# Fitting a nanobody to an acidic site on a STAS/SEC14 protein

How does a binder grip a surface where oily side chains lie among negative charges? Covering a hydrophobic group releases ordered water, but covering a carboxylate strips away water it needs. That is the problem posed by this site on a STAS/SEC14 domain-containing protein from Desulfobulbales.

Target sequence: MDVRFDIDKEHKIITGVVSGALHRDVLLNMLAQLRIISSNNTGYNLLFDLRQTSLKSSQMHMYQVIDVLSSIVDLKEQLGDKIAHVAPDSEDRVEHALKIGALANIRGLNYEVFTDRDLAWKWLRE

Starting nanobody, 118 residues: QVQLQESGGGLVQAGGSLRLSCAASGSRDIIITMGWYRQAPGKEREFVAAITLGGSTKYADSVKGRFTISRDNAKNTVYLQMNSLKPEDTAVYYCAVGYSSGERFDYWGQGTQVTVSS

Predicted structure:
């Protein structure tokens, strides 16, 4: 399983842990699960933990990223105000994540990129 | 444990220039944001400039056009080139680093004094 969700009801945080190679099918699976989980747990902040993922540029085009972000915007009414993206610890993956964050912010999402999961968690609880 | 080593402060005449440097060591994770704050006597610490890993910059209005922030990612070092210095730039300048794309800084340096005489 490339995607696992954990729900923290005390702090109202939905955590998506993704592992393995990122490609379209993984993202579609993630979105399908997120739609169901966020409908059953409304107003929860999101943490995407991508630290255990790999990405080849040929496997994920920017238009696919935009489609994913548009799907998350469609869920905005049932989500909390904050989305944290915890990137793998490499410069190219962090730079890629920052581009995603900028695109998300343009689309009205309060989306921040982190390289430290504990700091992301702290931010989501503030 | 992140350690921040600041240098480049000092005394300078109005209209002069200084270049501050701050090297970060001991970081377990990639530092996303590096920046500078300053604090004058009797005043609150204020934002000066920040730069992300990807090169995006932000400046306080009071320093735009005079100060330039840059970083060397290979050395985990941030620089502040301060030109056209004014007496009101007199402050302790603090280096700061953060692990998020937001304006949040998790570790701070000890500060370096910049004094601008008229």
């Amino acid at each position: 399983m490339d995607v696992r969700f954990d729900i923290d009801k005390e702090h109202k945080i939905i955590t998506g842990v993704v592992s393995g190679a990122l490609h379209r099918d993984v993202l579609l699976n993630m979105l399908a699960q997120l739609r169901i989980i966020s409908s059953n747990n409304t107003g929860y902040n999101l943490l995407f933990d991508l630290r255990q993922t790999s990405l080849k540029s040929s496997q994920m085009h920017m238009y696919q990223v935009i489609d994913v972000l548009s799907s998350i915007v469609d869920l905005k009414e049932q989500l909390g105000d904050k989305i944290a993206h915890v990137a793998p610890d490499s410069e190219d993956r962090v730079e890629h994540a920052l581009k995603i964050g900028a695109l998300a912010n343009i689309r009205g999402l309060n989306y921040e990129v982190f390289t430290d999961r504990d700091l992301a968690w702290k931010w989501l609880r503030e | 444990q992140v350690q921040l080593q600041e240098s480049g402060g000092g005394l300078v005449q109005a209209g002069g220039s200084l270049r501050l440097s701050c090297a970060a060591s001991g970081s377990r994770d990639i530092i996303i944001t590096m920046g500078w704050y300053r604090q004058a006597p009797g005043k609150e610490r204020e934002f000066v400039a920040a730069i992300t890993l990807g090169g995006s910059t932000k400046y306080a209005d009071s320093v735009k056009g005079r100060f330039t922030i840059s970083r060397d990612n290979a050395k985990n070092t941030v620089y502040l080139q301060m030109n056209s210095l004014k007496p009101e730039d007199t402050a302790v300048y603090y280096c700061a680093v953060g692990y998020s794309s937001g304006e949040r800084f998790d570790y701070w340096g000890q500060g370096t004094q910049v004094t601008v005489s008229s």

Numbering is sequential along each chain and follows no antibody scheme. All structures and binding outcomes here come from computation, and none has been measured.

The site combines the target's helical residues, including E91, V94, E95 and L98, with a strand from E112 to F114 and loops carrying D89, T115 and D116. Every replacement is in the nanobody, and each variant is compared with its parent, the best design so far.

## I to Y at position 32

What happens when this CDR1 side chain becomes a larger, aromatic one?

Prediction: The variant ranks far worse. I32 nestles among the target's V94, L98, V113, F114 and T115, whereas with tyrosine no reliable binding arrangement emerges. The pocket probably lacks room for the ring, and I32 stays.

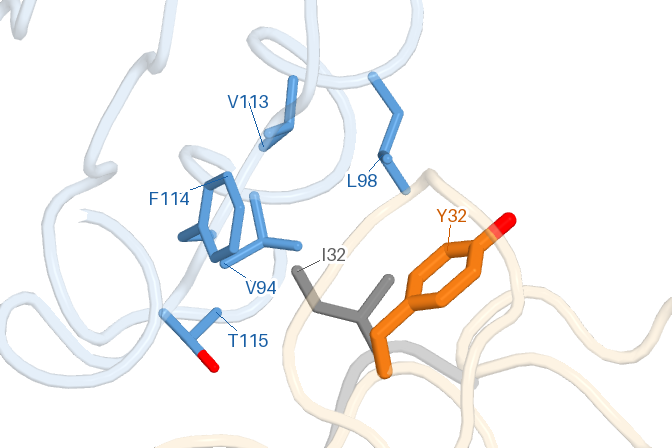
I to Y at position 32, with the old side chain gray, the new one orange, and target V94, L98, V113, F114 and T115 blue. In every panel, a dashed line is a polar contact in that particular model; the text follows the consensus of the predictions, so the two can differ.

## R to E at position 104

Does the sign of this CDR3 charge matter?

Prediction: Reversing it reduces predicted binding. R104 forms a salt bridge with target E112 and rests against W123. Glutamate loses both and sits near target E112 and E126, which likely repel it. Arginine is kept.

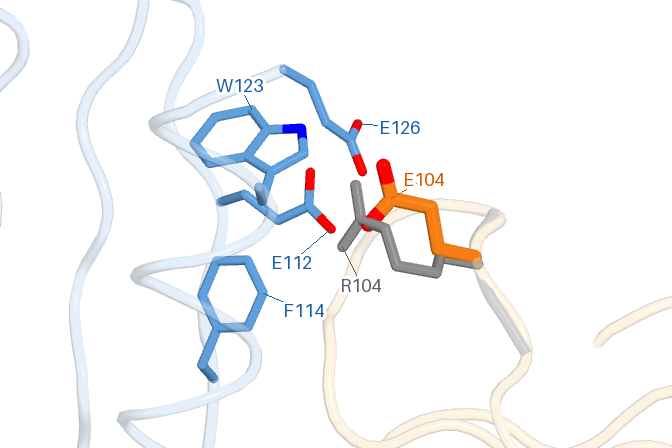
R to E at position 104, beside target E112, F114, W123 and E126.

## D to G at position 29

What follows from removing this acidic CDR1 side chain?

Prediction: The variant ranks about level with the parent. D29 touches target T115 but lies near the like charges of D89 and D116. Glycine only grazes D89, so lost contact may offset the relief from repulsion. The parent stands.

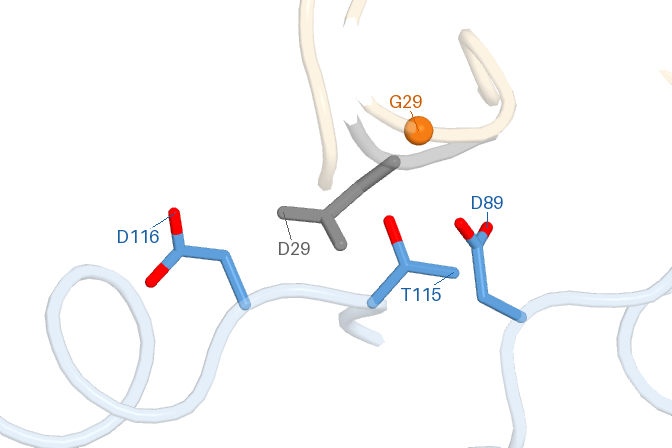
D to G at position 29, near target D89, T115 and D116.

## D to H at position 29

And what does an imidazole ring do in the same place?

Prediction: Predicted binding is improved. Where aspartate faced like charges, histidine hydrogen-bonds to target D89 and the T115 backbone while lying against T115 and D116. Given the glycine result, adding contact seems to matter beyond removing charge. This variant becomes the parent.

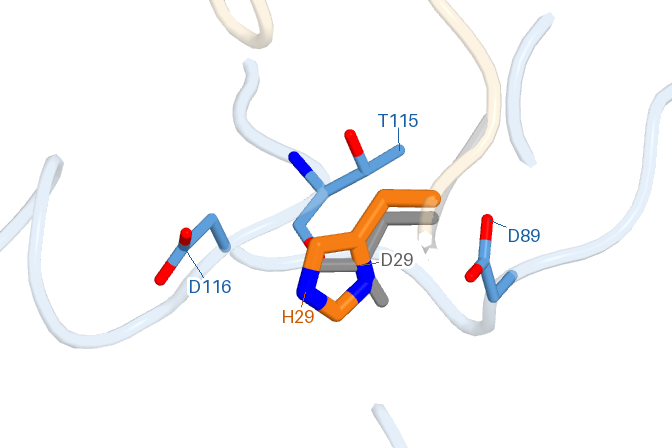
D to H at position 29, near target D89, T115 and D116.

## I to V at position 30, L to V at position 53, S to I at position 101

How does the design respond to branched aliphatic replacements in all three CDRs?

Prediction: It scores far below the parent. V30 keeps its backbone hydrogen bonds but loses target E91, and V53 retains E91 while losing V94 and E95. I101 touches target L98 but gives up serine's hydrogen bonds to V113. Elsewhere, the salt bridge from binder R104 disappears. The losses cannot be apportioned from this variant alone, and none of the replacements is kept.

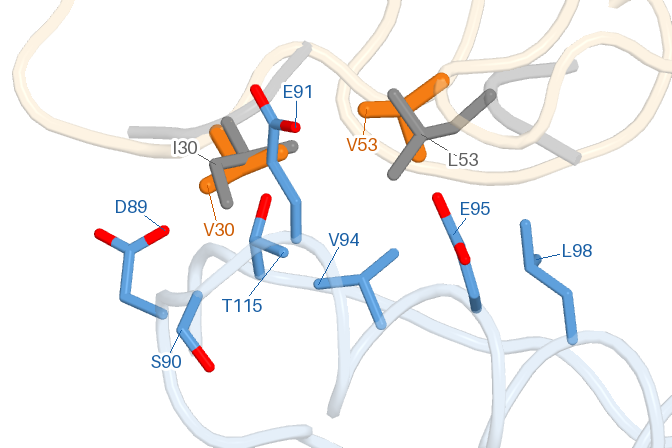
I to V at position 30 and L to V at position 53, with target D89, S90, E91, V94, E95, L98 and T115.

## S to A at position 100

Does this CDR3 serine need its hydroxyl?

Prediction: Predicted binding is essentially unchanged. Serine and alanine both lie against target F114, suggesting that the hydroxyl adds little. With nothing gained, S100 remains.

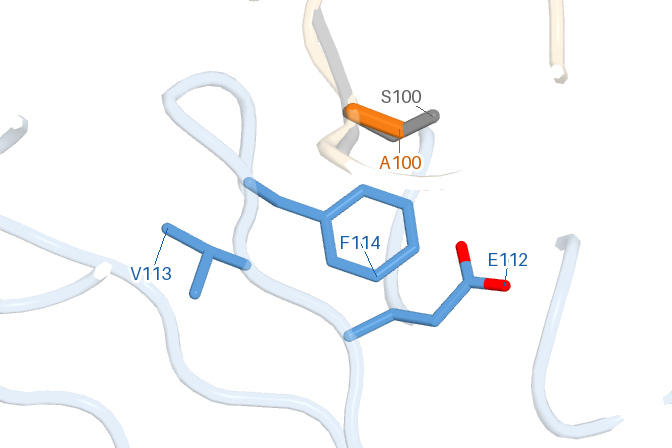
S to A at position 100, beside target E112, V113 and F114.

## S to I at position 101

What does this CDR3 replacement do on its own?

Prediction: It is predicted to weaken binding greatly. S101 pairs backbone to backbone with target V113, and its hydroxyl also bonds to that backbone. With isoleucine, the complex cannot be modelled confidently. A bulky side chain with no hydroxyl probably disrupts the pairing, which could also explain much of the earlier triple variant's decline. Serine stays.

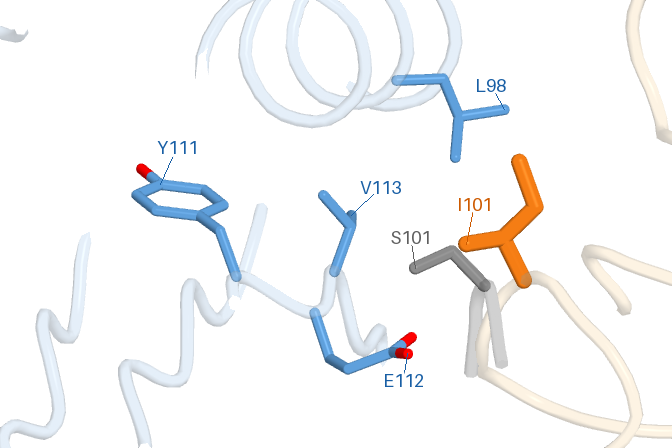
S to I at position 101, with target L98, Y111, E112 and V113.

## H to F at position 29

How does a nonpolar ring compare with a hydrogen-bonding one here?

Prediction: Phenylalanine scores above histidine. It gives up the hydrogen bonds to target D89 and T115 but lies across D89, T115 and D116. Covering this loop surface apparently counts for more than those bonds, for which water competes. F29 passes into the new parent.

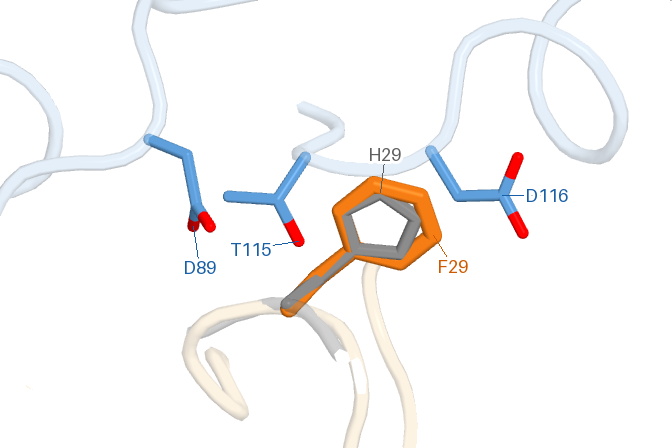
H to F at position 29, against target D89, T115 and D116.

## T to R at position 52, G to S at position 98, E to Y at position 103

What comes of changing three CDR2 and CDR3 residues that have little or no target contact?

Prediction: The variant ranks better. R52 loses threonine's faint touch on target L98, S98 just reaches target L119, and position 103 still has no lasting contact. Binder Y99 also loses L119. These contacts do not explain the gain, though a more positive binder may suit the acidic site. All three are carried forward, with no single one credited.

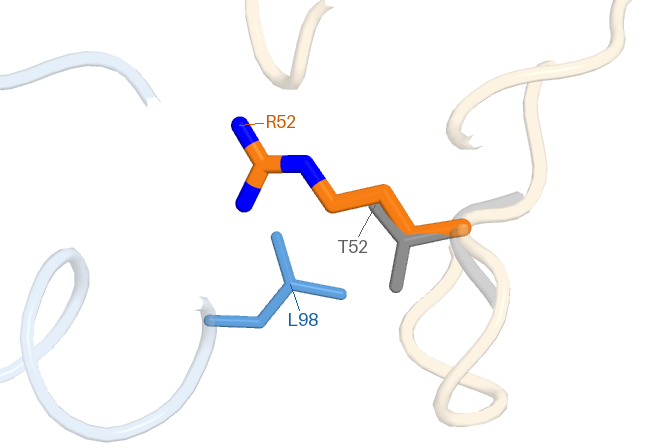
T to R at position 52, near target L98.

## S to D at position 56

Does a new negative charge in CDR2 make a difference?

Prediction: The ranking holds about steady. Neither residue keeps contact with the target, so the charge is probably too remote to matter. S56 is retained.

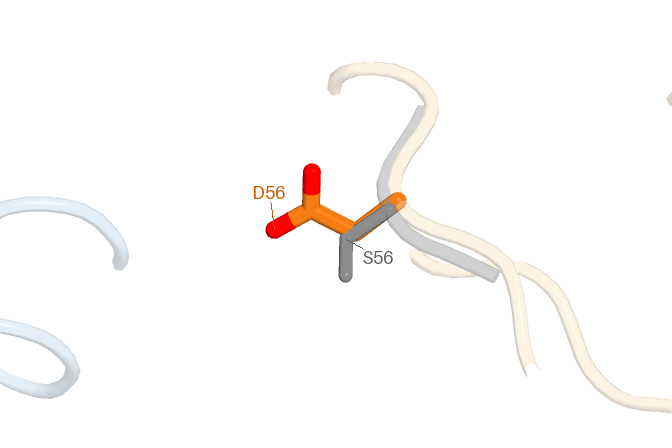
S to D at position 56, with no target residue close enough to draw.

## F to D at position 29

What if the original aspartate returns in this newer background?

Prediction: Predicted binding is reduced. The ring's broad contact shrinks to target T115 alone, and a carboxylate again sits near D89 and D116. This agrees with the earlier comparisons, and F29 stays.

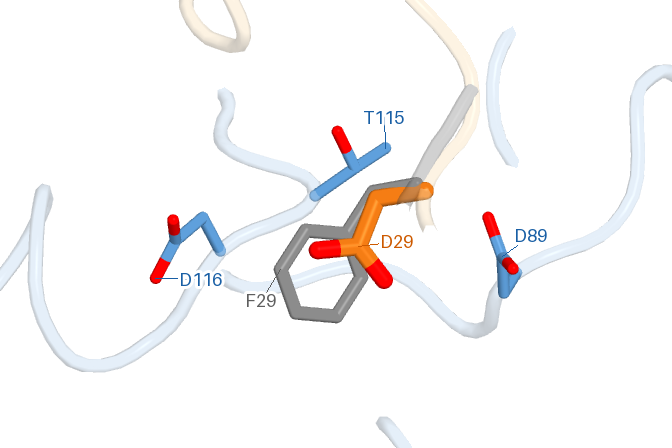
F to D at position 29, near target D89, T115 and D116.

## S to Y at position 98

What does a large ring do near the start of CDR3?

Prediction: The variant scores far below the parent. Serine only brushes target L119; tyrosine presses against it, while binder D106 loses its own contact there. The ring may crowd the loop out of its preferred shape. S98 is kept.

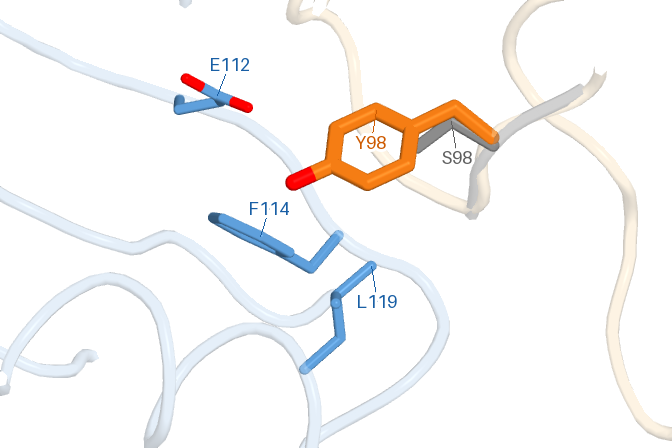
S to Y at position 98, with target E112, F114 and L119.

## I to T at position 30, L to F at position 53, R to Y at position 104

How does a new hydroxyl in CDR1 combine with rings in CDR2 and CDR3?

Prediction: Together they rank worse. T30 keeps the backbone bonds, adds a hydrogen bond to target D89 and touches V94, but loses isoleucine's packing on D89, S90 and E91. F53 meets the same helix residues as leucine. Y104 loses the salt bridge, scarcely reaching target E112 and W123. That loss is a plausible contributor, though it is not isolated. The parent is unchanged.

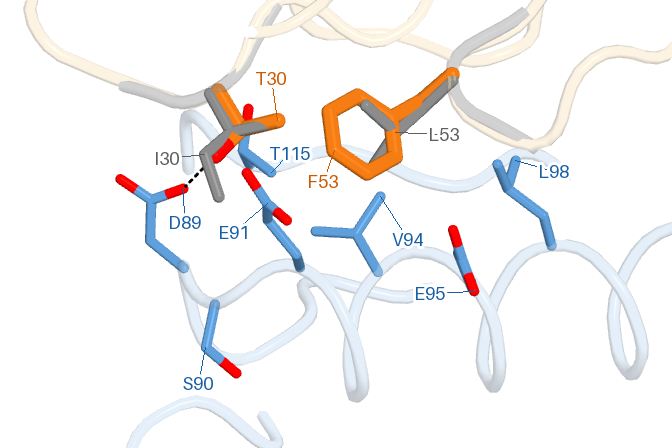
I to T at position 30 and L to F at position 53, with target D89, S90, E91, V94, E95, L98 and T115.

## L to D at position 53, Y to T at position 99, S to L at position 100

What happens when an acid enters CDR2 while bulk shifts along CDR3?

Prediction: The variant ranks far worse, with no trustworthy modelled complex. In the parent, L53 lies on target E91, V94 and E95, Y99 pairs with the T115 backbone, and S100 meets F114. An acid beside glutamates, a lost ring or a crowded strand could each be responsible. All three replacements are dropped.

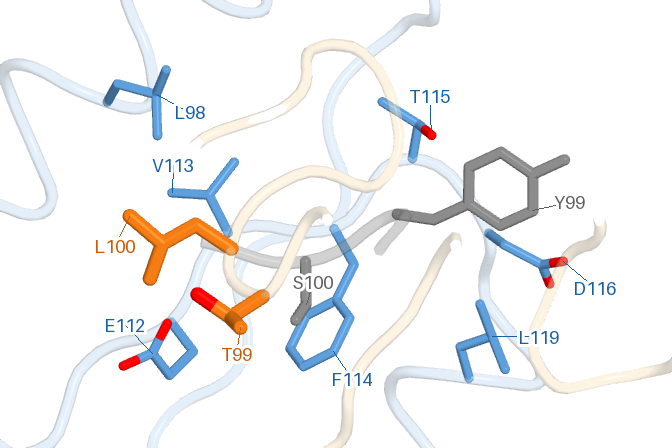
Y to T at position 99 and S to L at position 100, with target L98, E112, V113, F114, T115, D116 and L119.

## F to I at position 29, G to P at position 54, D to Y at position 106

How do an aliphatic side chain in CDR1, a proline in CDR2 and a ring in CDR3 fare together?

Prediction: The combination is predicted to weaken binding. Y106 keeps target L119, adds K122 and hydrogen-bonds to E126. However, I29 loses target T115, P54 loses glycine's light contacts, and binder L53 leaves the helix, perhaps because proline reshapes CDR2. The losses seem to outweigh the gains, and the parent stands.

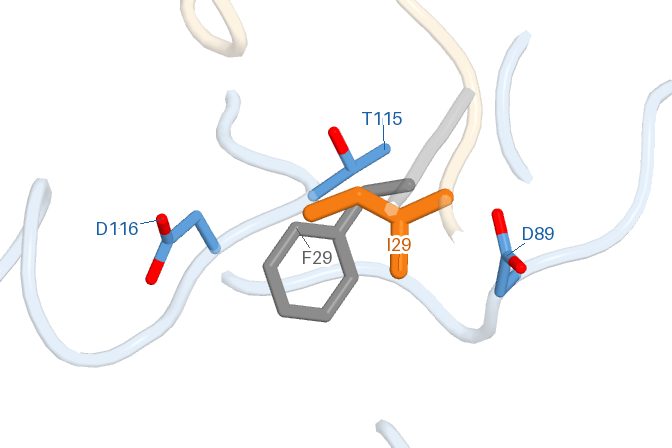
F to I at position 29, near target D89, T115 and D116.

## R to S at position 28, F to M at position 29, I to L at position 32

What do these three CDR1 replacements do in combination?

Prediction: Predicted binding is greatly reduced. S28 skims target D89 as arginine did, though without the positive charge, and M29 covers the same residues as phenylalanine. L32 loses target L98 and F114, hinting that this pocket is sensitive to branching, although the cause is not isolated. None is kept.

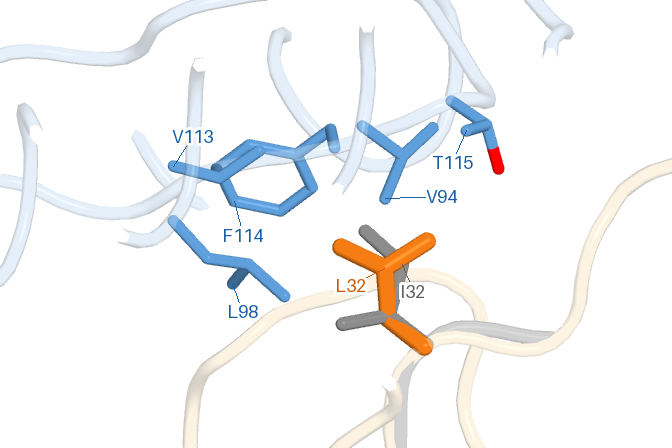
I to L at position 32, among target V94, L98, V113, F114 and T115.

## S to G at position 98, S to G at position 100, G to R at position 102

What results from placing two glycines and an arginine in CDR3?

Prediction: The variant falls far below the parent. R102 forms a salt bridge with target E112 and a hydrogen bond to N110, but glycine's backbone bond to E112 is gone. G98 loses touch with target L119, G100 only grazes the strand, and binder R104 loses W123 while gaining a salt bridge to E126. The loop may become too loose for the new charge pairs to compensate. The parent remains.

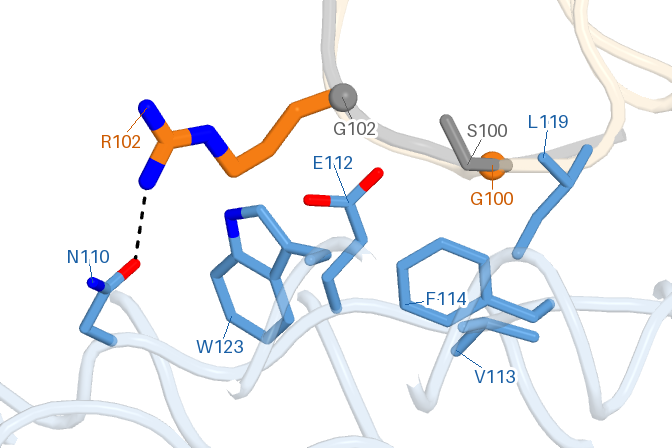
S to G at position 100 and G to R at position 102, with target N110, E112, V113, F114, L119 and W123.

## Y to D at position 99

How much does side-chain identity matter where the backbone makes a hydrogen bond?

Prediction: Aspartate ranks far worse. The backbone bond to target T115 survives and D99 touches L119, but a like charge now sits by D116, where the ring used to rest. Repulsion and lost packing probably both contribute. Y99 stays.

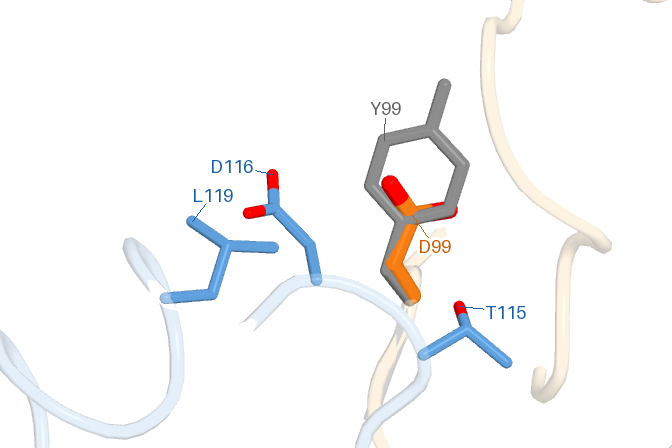
Y to D at position 99, with target T115, D116 and L119.

## What this target wants from a binder

The best design carries D to F at position 29, T to R at position 52, G to S at position 98 and E to Y at position 103. Its predicted binding ranks far above that of the starting nanobody, and its interface is modelled with confidence.

Final sequence: QVQLQESGGGLVQAGGSLRLSCAASGSRFIIITMGWYRQAPGKEREFVAAIRLGGSTKYADSVKGRFTISRDNAKNTVYLQMNSLKPEDTAVYYCAVSYSSGYRFDYWGQGTQVTVSS

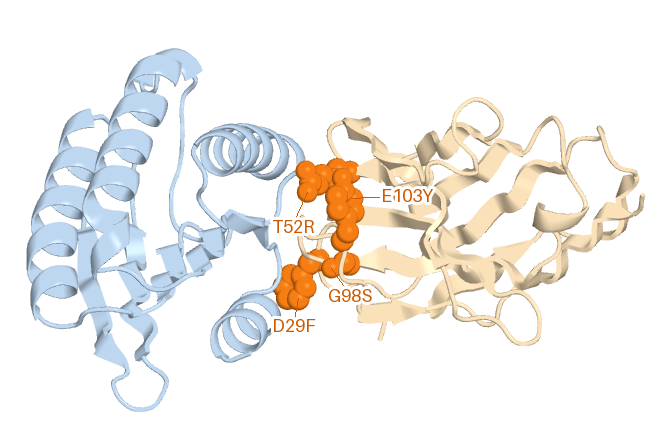
The final complex, with the target pale blue, the binder pale orange, and side chains that differ from the start as orange spheres.

In CDR1, the predictions favor a ring at position 29, phenylalanine above histidine, and isoleucine in the hydrophobic pocket at position 32. Binder I30 and L53 cover the target's loop and helix, though they are only varied alongside other replacements.

In CDR3, they favor preserving the backbone bonds from binder Y99, S101 and G102 to the target's T115, V113 and E112. That appears to call for tyrosine at 99, small residues at 98 and 100, and serine at 101, with R104 supplying a positive partner for target E112.

The predictions disfavor acids at binder positions 29, 99 and 104, where target carboxylates lie close, and added bulk at 32, 98 and 101. Overall, they favor a binder that fits the pocket closely, pairs with the strand and meets nearby acids with rings or positive charge.